# Binder variants against leucyl/phenylalanyl-tRNA--protein transferase

The target was leucyl/phenylalanyl-tRNA--protein transferase from Ignavibacteriales.

Target sequence: MSSKNEEISDEFLKPGNMLRLYATGAFPMADQESGAIEWYLPETRCIIPINNFNIPRSTKKEIRKFNFEIRVDTEIVEVIKGCADRKQTWISERLIEAYKRLIKRGHIHSVETWKDGKLVGGLYGVTFRGAFFGESMYSKVPQASKAALIALLFHLKENDFALLDVQYMTEHLKMFGAIEIGLDEYKTNLVEAYQRVCTF

Starting minibinder sequence: MSKLKILKRLKFEGSPEEYEEFEDKAIYSFVDILLEYLPDTDKTEINYEKISWILYNDETGEIKELSFGEDEEGNINITVEELN

Modelled complex:
């Protein structure tokens, strides 16, 4: 019953097709049992408002103790691999190879948390015009992914991005000001984002 | 009777190095057109064979398929087809 997943991936992995899917607001999810990747466009979407986000005081204080260094786009593939090096199985070697083509086209970016010269966490996402579609993040030490998320928020604001899509709500994202919005408001956000030409 | 209409035709007239920028512009045009259809759309599905979007209007029963097609010369056609 899951042979459809094996046949879909090659055509969907072409850069133009992946970009069209992301640009419509669709995002991939893996079925936990089969590992099948399907694309979803839910009626409710989770975003973090770039002009009205929150950075919890306690989180800011804790992060200062770690003396992290933030880098952008210096090890995108290693960040993706770090996100894949856990129980999640939807980030396969085939998907990583497809992501490399999007990286080359300037559509995948990373925010990386470094400590003592080592990559200890980060996040990556897909960009199209003024939109950033958050894909995944990871931490090898406490607070590393939160440090990357904070850096992302300021980076997007400074570079005039209009949309940060984080797909579904989580307790961690709620603390940073994530909100759930309906399809009509999401469409409005997409229109505004796509009229911008942003450099990450 | 179903009817296929070309909504936009984008002609590629560049060097191979310029194709990626052309394709990005075409994707923007496709999304811009899709967003014009979404107010009248109650749900969408993806046609995995064509990599197209099927748009349903539950009030009227209309079903439309919005497609993005590349020809052998690299030109891109954005089309809509009424499926019912």
């Amino acid at each position: 019953m899951s042979s459809k997943n094996e046949e879909i991936s090659d055509e969907f992995l072409k850069p133009g097709n992946m970009l069209r899917l992301y640009a419509t607001g669709a995002f991939p999810m893996a079925d936990q049992e089969s590992g099948a990747i399907e694309w979803y466009l839910p009626e409710t979407r989770c975003i973090i408002p770039i002009n009205n986000f929150n950075i919890p005081r306690s989180t800011k204080k804790e992060i200062r103790k770690f003396n992290f260094e933030i880098r952008v786009d210096t090890e995108i593939v290693e960040v993706i691999k770090g996100c894949a090096d856990r129980k999640q199985t939807w980030i396969s070697e085939r998907l990583i190879e497809a992501y490399k083509r999007l990286i080359k086209r300037g559509h995948i970016h990373s925010v990386e948390t470094w400590k003592d010269g080592k990559l200890v966490g980060g996040l990556y996402g897909v960009t199209f015009r003024g939109a950033f579609f958050g894909e995944s993040m990871y931490s090898k030490v406490p607070q590393a992914s939160k440090a990357a998320l904070i850096a992302l928020l300021f980076h997007l604001k400074e570079n005039d991005f209009a949309l940060l899509d984080v797909q579904y709500m989580t307790e961690h994202l709620k603390m940073f000001g994530a909100i759930e919005i309906g399809l009509d408001e999401y469409k409005t956000n997409l229109v505004e984002a796509y009229q911008r030409v942003c450099t990450f | 009777m179903s009817k296929l209409k070309i909504l936009k035709r984008l002609k590629f007239e560049g060097s191979p190095e310029e194709y990626e920028e052309f394709e990005d512009k075409a994707i923007y045009s496709f999304v811009d057109i899709l967003l014009e259809y979404l107010p009248d759309t109650d749900k969408t599905e993806i046609n995995y064979e064509k990599i197209s979007w099927i748009l349903y209007n539950d009030e009227t029963g209309e079903i439309k398929e919005l497609s993005f097609g590349e020809d052998e010369e690299g030109n891109i056609n954005i089309t809509v087809e009424e499926l019912n």

All structures and binding effects described here were computed, and none was measured experimentally.

## 1. Asp24His/Ile27Phe

In the binder's first helix, Asp24 formed a salt bridge with target Arg105 and a hydrogen bond to His107, while Ile27 lay against target Gly16, Leu19, Arg20 and Phe128. The mutant was predicted to bind much more weakly than the start, which remained the working design. It could not be placed reliably on the target. Lost charge pairing or crowding by the phenyl ring may have been responsible.

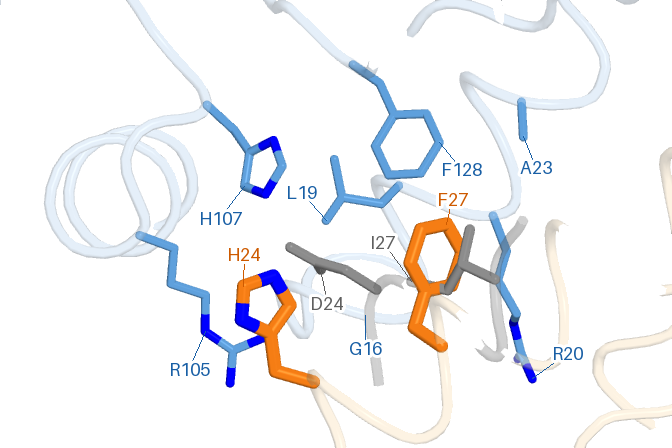
Asp24His/Ile27Phe (old side chains gray, new orange) with target Leu19, Arg20, Arg105, His107 and Phe128 (blue). Dashes in these pictures mark polar contacts in a single prediction; a bond that most other predictions lack is treated as absent in the text.

## 2. Tyr28Trp/Trp53Tyr

Helical Tyr28 contacted target Phe128 and Arg129, and Trp53, on the third strand, covered target Arg20, Leu21 and Thr24. Predicted binding was greatly reduced, and the pair was discarded. No dependable binding mode emerged. Both positions stayed aromatic, suggesting that ring size or shape mattered at one or both.

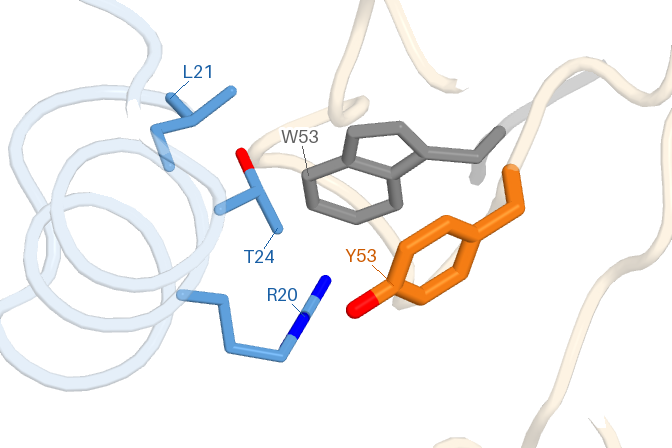
Trp53Tyr overlaid on the working design's pose, near target Arg20, Leu21 and Thr24.

## 3. Asp24Glu/Phe68Met

Binder Asp24 engaged target Arg105 and His107, and Phe68, on the fourth strand, rested on target Arg20. Predicted binding was essentially unchanged, so the working design was retained. Glu24 kept the hydrogen bond but lacked the salt bridge, and Met68 still met target Arg20. Either both mutations were tolerated or their effects cancelled.

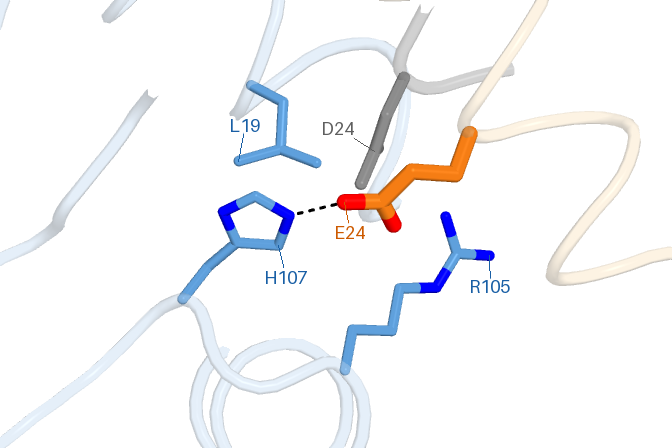
Asp24Glu beside target Leu19, Arg105 and His107.

## 4. Val31Arg/Tyr48His

Val31, in the helix, sat against target Ala23 and Tyr194, while loop residue Tyr48 touched target Phe12. This mutant was a far poorer predicted binder and was set aside. Its position on the target was uncertain. A long, charged arginine probably suited valine's nonpolar site badly, and histidine may have offered target Phe12 less packing surface.

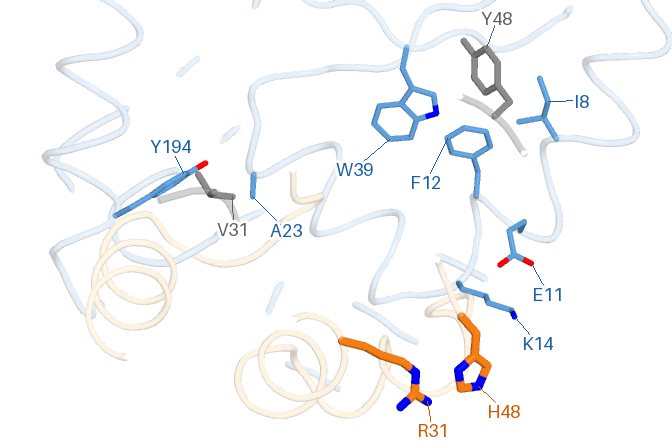
Val31Arg/Tyr48His superimposed on the working design's pose, with target Phe12, Ala23, Trp39 and Tyr194.

## 5. Glu20Tyr/Ile51Thr

Helical Glu20 leaned on target Arg105. Ile51, on the third strand, contacted target Glu11, Phe12 and Asn17 and made a backbone hydrogen bond to Arg20. The mutant was predicted to bind more weakly and was not kept. Its contacts could not be assigned, but removing an acid near arginine or adding a hydroxyl beside target Phe12 could have been unfavorable.

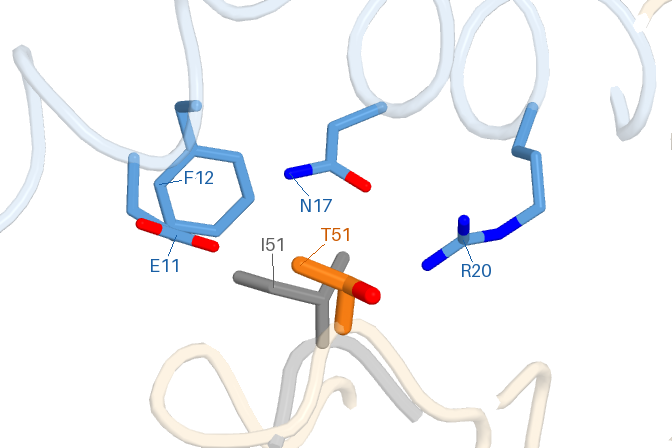
Ile51Thr placed in the working design's pose, among target Glu11, Phe12, Asn17 and Arg20.

## 6. Ile27Gln/Leu38Ile

Binder Ile27 occupied the patch around target Leu19 and Phe128. Farther along the helix, Leu38 met target Lys187 through packing and a backbone hydrogen bond. Predicted binding was sharply reduced, and neither mutation was retained. The complex was poorly defined. Glutamine may have been too polar for the patch, and β-branched isoleucine generally suits helices less well than leucine.

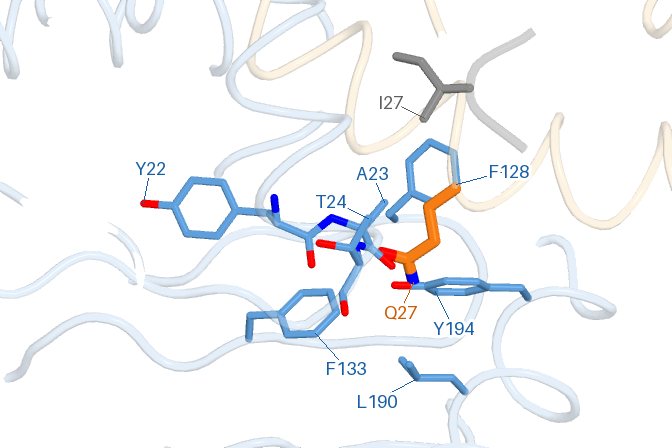
Ile27Gln overlaid on the working design's pose, with target Ala23, Thr24, Phe128 and Tyr194.

## 7. Leu38Trp/Phe68Tyr

Binder Leu38 and Phe68 lay against target Lys187 and Arg20, respectively. Replacing them gave a much poorer predicted binder, which was dropped. No trustworthy arrangement was obtained. Both side chains grew, so the indole or the added hydroxyl may have lacked room.

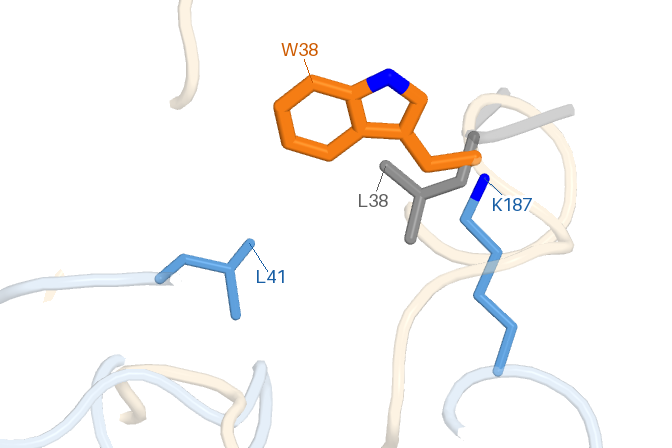
Leu38Trp superimposed on the working design's pose, near target Leu41 and Lys187.

## 8. Ile27Lys/Val31Ala

One helical turn apart, Ile27 contacted target Gly16, Leu19, Arg20 and Phe128, and Val31 contacted target Ala23 and Tyr194. The mutant was predicted to bind far more weakly, and the working design stood. Its placement was unresolved. Lysine plausibly brought positive charge too near target Arg20, while alanine may have left a gap.

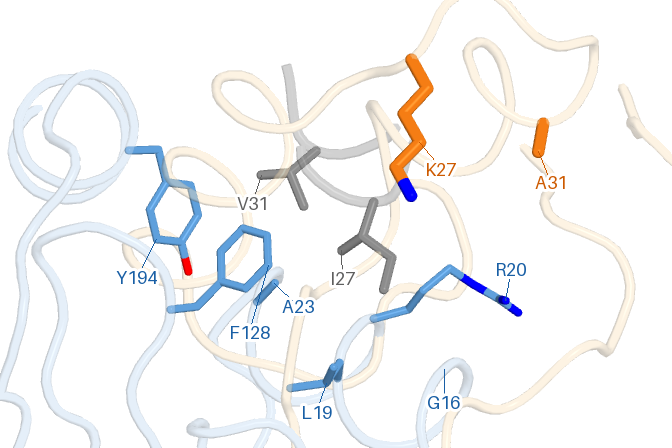
Ile27Lys/Val31Ala placed in the working design's pose, with target Leu19, Arg20, Ala23, Phe128 and Tyr194.

## 9. Glu23His/Ile51Val

Helical Glu23 formed a salt bridge with target Arg105, and Ile51 adjoined target Glu11, Phe12 and Asn17. Predicted binding was about the same, and the mutations were not carried forward. His23 touched target Gly16, while binder Glu20 took up a salt bridge with target Arg105. Val51 kept the backbone hydrogen bond and exchanged packing against target Glu11 for Arg20. The neighboring acid apparently compensated, and valine preserved isoleucine's branched, nonpolar character.

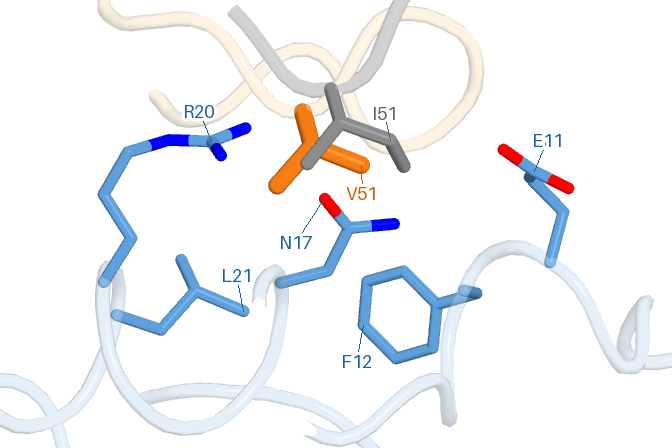
Ile51Val among target Glu11, Phe12, Asn17, Arg20 and Leu21.

## 10. Asp24Gln/Tyr28Trp

Binder Asp24 paired with target Arg105 and His107, and Tyr28 rested on target Phe128 and Arg129. Predicted binding was reduced, so the start remained the working design. The new contacts were uncertain. Glutamine cannot form a salt bridge, and tryptophan may have been too bulky, although here, as in mutant 2, it was not tested alone.

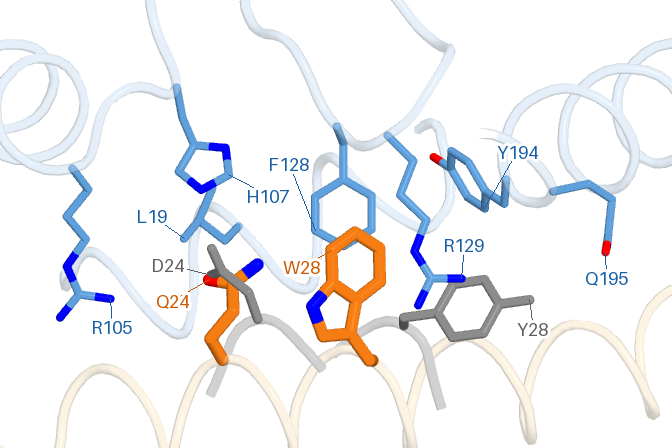
Asp24Gln/Tyr28Trp with target Arg105, His107, Phe128 and Arg129.

## 11. Asp24Glu/Leu34Phe

Within the helix, Asp24 bonded to target Arg105 and His107, and Leu34 touched target Thr24. The mutant was predicted to bind much more tightly and became the working design. Glu24 kept both polar interactions and added packing against target His107. Phe34 stayed on target Thr24, while binder Ile51 lost its backbone hydrogen bond. The longer acid and broader ring may have filled the interface better, but neither was isolated, since mutant 3 had combined Glu24 with Met68.

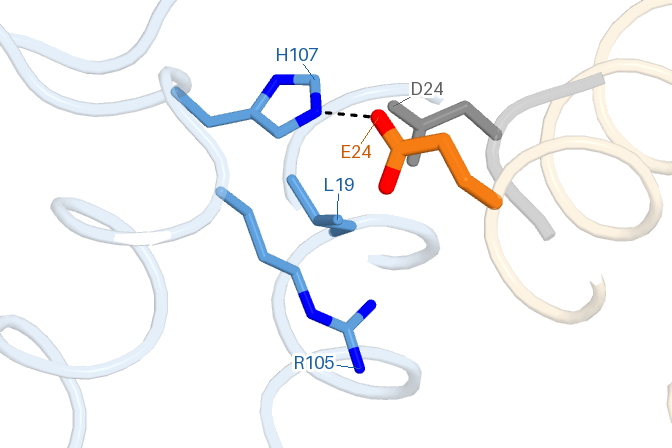
Asp24Glu with target Leu19, Arg105 and His107.

## 12. Phe34Ile/Thr44Val

In the new working design, Phe34 contacted target Thr24, and Thr44, on the second strand, contacted target Leu41. Predicted binding was greatly reduced, and both mutations were discarded. Neither new residue maintained contact with the target, and binder Ile51 shifted from target Glu11 to Arg20. Isoleucine may have lacked the ring's reach, though losing threonine's hydroxyl could also have mattered.

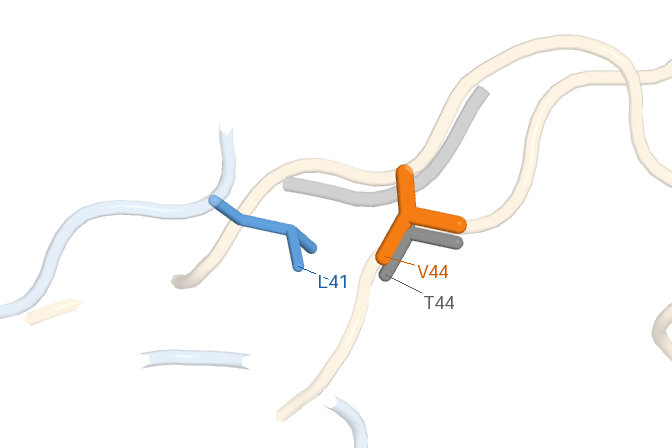
Thr44Val beside target Leu41.

## 13. Val31Ala/Phe34Asn

Binder Val31 now lay against target Phe128 and Tyr194, with Phe34 on target Thr24. The result was a far poorer predicted binder, leaving the working design in place. No reliable complex was modelled. Both mutations removed nonpolar surface from the same helix face, a likely reason for the decline.

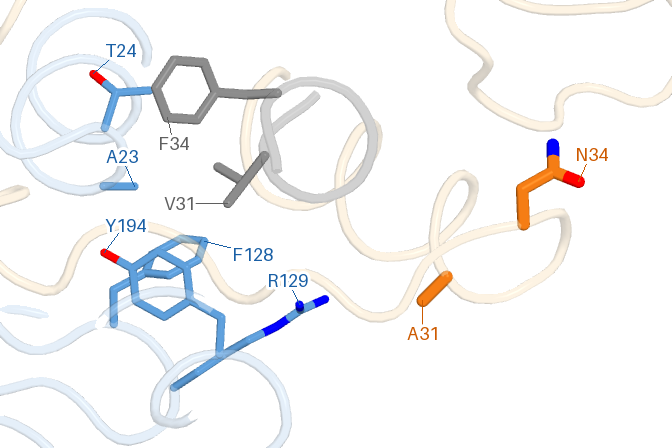
Val31Ala/Phe34Asn overlaid on the working design's pose, near target Ala23, Thr24, Phe128 and Tyr194.

## 14. Pro39Lys/Trp53Ile

Pro39, late in the helix, had no persistent target contact. Trp53 covered target Arg20, Leu21 and Thr24 and hydrogen-bonded to the last. Predicted binding was improved, and this mutant became the working design. Lys39 only grazed target Lys187, and Ile53 touched just target Thr24. Binder Ile51 regained its backbone hydrogen bond and traded target Asn17 for Leu21. Binder Thr44 and Ile46 lost contact with target Leu41 and Leu21, respectively, and Asp42 approached the like-charged target Asp184.

These mixed changes did not readily explain the gain. Replacing proline may have relaxed the helix, or the smaller Ile53 may have let the strand settle.

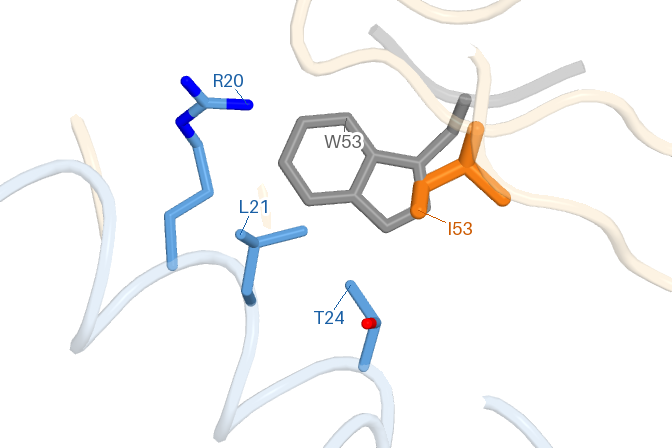
Trp53Ile with target Arg20, Leu21 and Thr24.

## 15. Phe34Leu/Phe68Met

Binder Phe34 rested on target Thr24, and Phe68 on target Arg20. The mutant was predicted to bind much more weakly and was not adopted. Both contacts persisted. Binder Ile46 moved from target Leu41 to Leu21, Ile51 recovered target Asn17, and Asp42 drew away from target Asp184, none of which clearly accounted for the loss. Flat rings may have packed better at either site. If Met68 was costly, it could have masked a benefit from Glu24 in mutant 3.

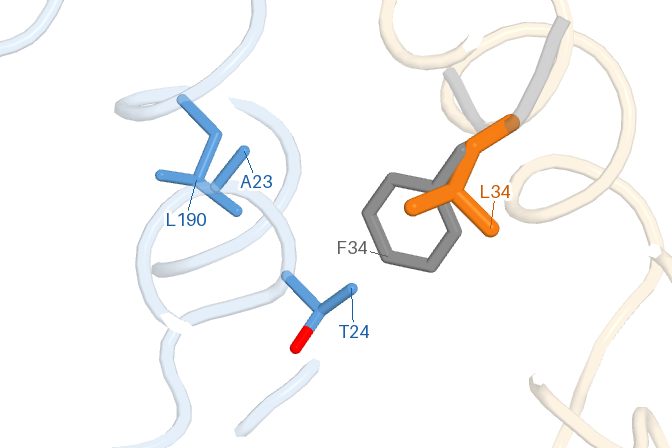
Phe34Leu near target Ala23, Thr24 and Leu190.

## Final design and target preferences

Mutant 14 was the best design overall. It carried Asp24Glu/Leu34Phe/Pro39Lys/Trp53Ile, had a confidently modelled interface, and was predicted to bind far more tightly than the start.

Final sequence: MSKLKILKRLKFEGSPEEYEEFEEKAIYSFVDIFLEYLKDTDKTEINYEKISIILYNDETGEIKELSFGEDEEGNINITVEELN

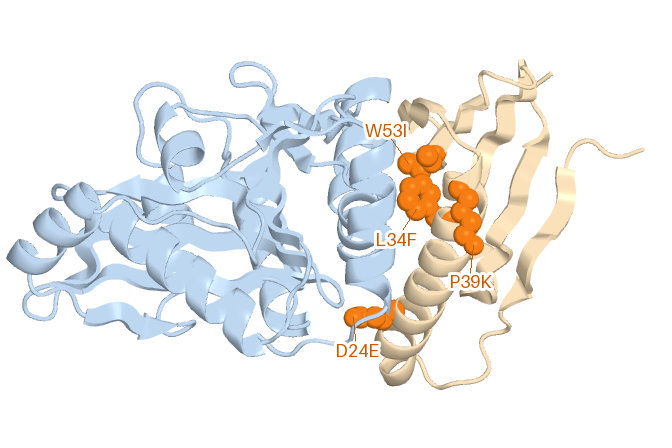
The final complex, with the target pale blue, the binder pale orange and side chains differing from the start as orange spheres.

Because all mutations were paired, preferences at single positions remained inferences. The predictions favored a binder helix with a largely nonpolar face: Ile27, Tyr28 and Val31 around target Phe128, Phe34 on target Thr24, Leu35 against target Leu190, Val191 and Tyr194, and Leu38 on target Lys187. They also favored acids facing target Arg105, particularly at binder position 24, whereas Glu23 appeared replaceable with Glu20 nearby. Outside the helix, the preferred design placed Tyr48 and a branched nonpolar residue at position 51 on target Phe12, and Phe68 on target Arg20. Binder position 53 did not need a large ring when isoleucine was paired with Lys39.

The predictions disfavored mutants that put polar or charged side chains at binder positions 27, 31, 34 or 51, removed the acid at 24, shrank Val31 or Phe34, or introduced bulkier rings at 27, 28 or 38.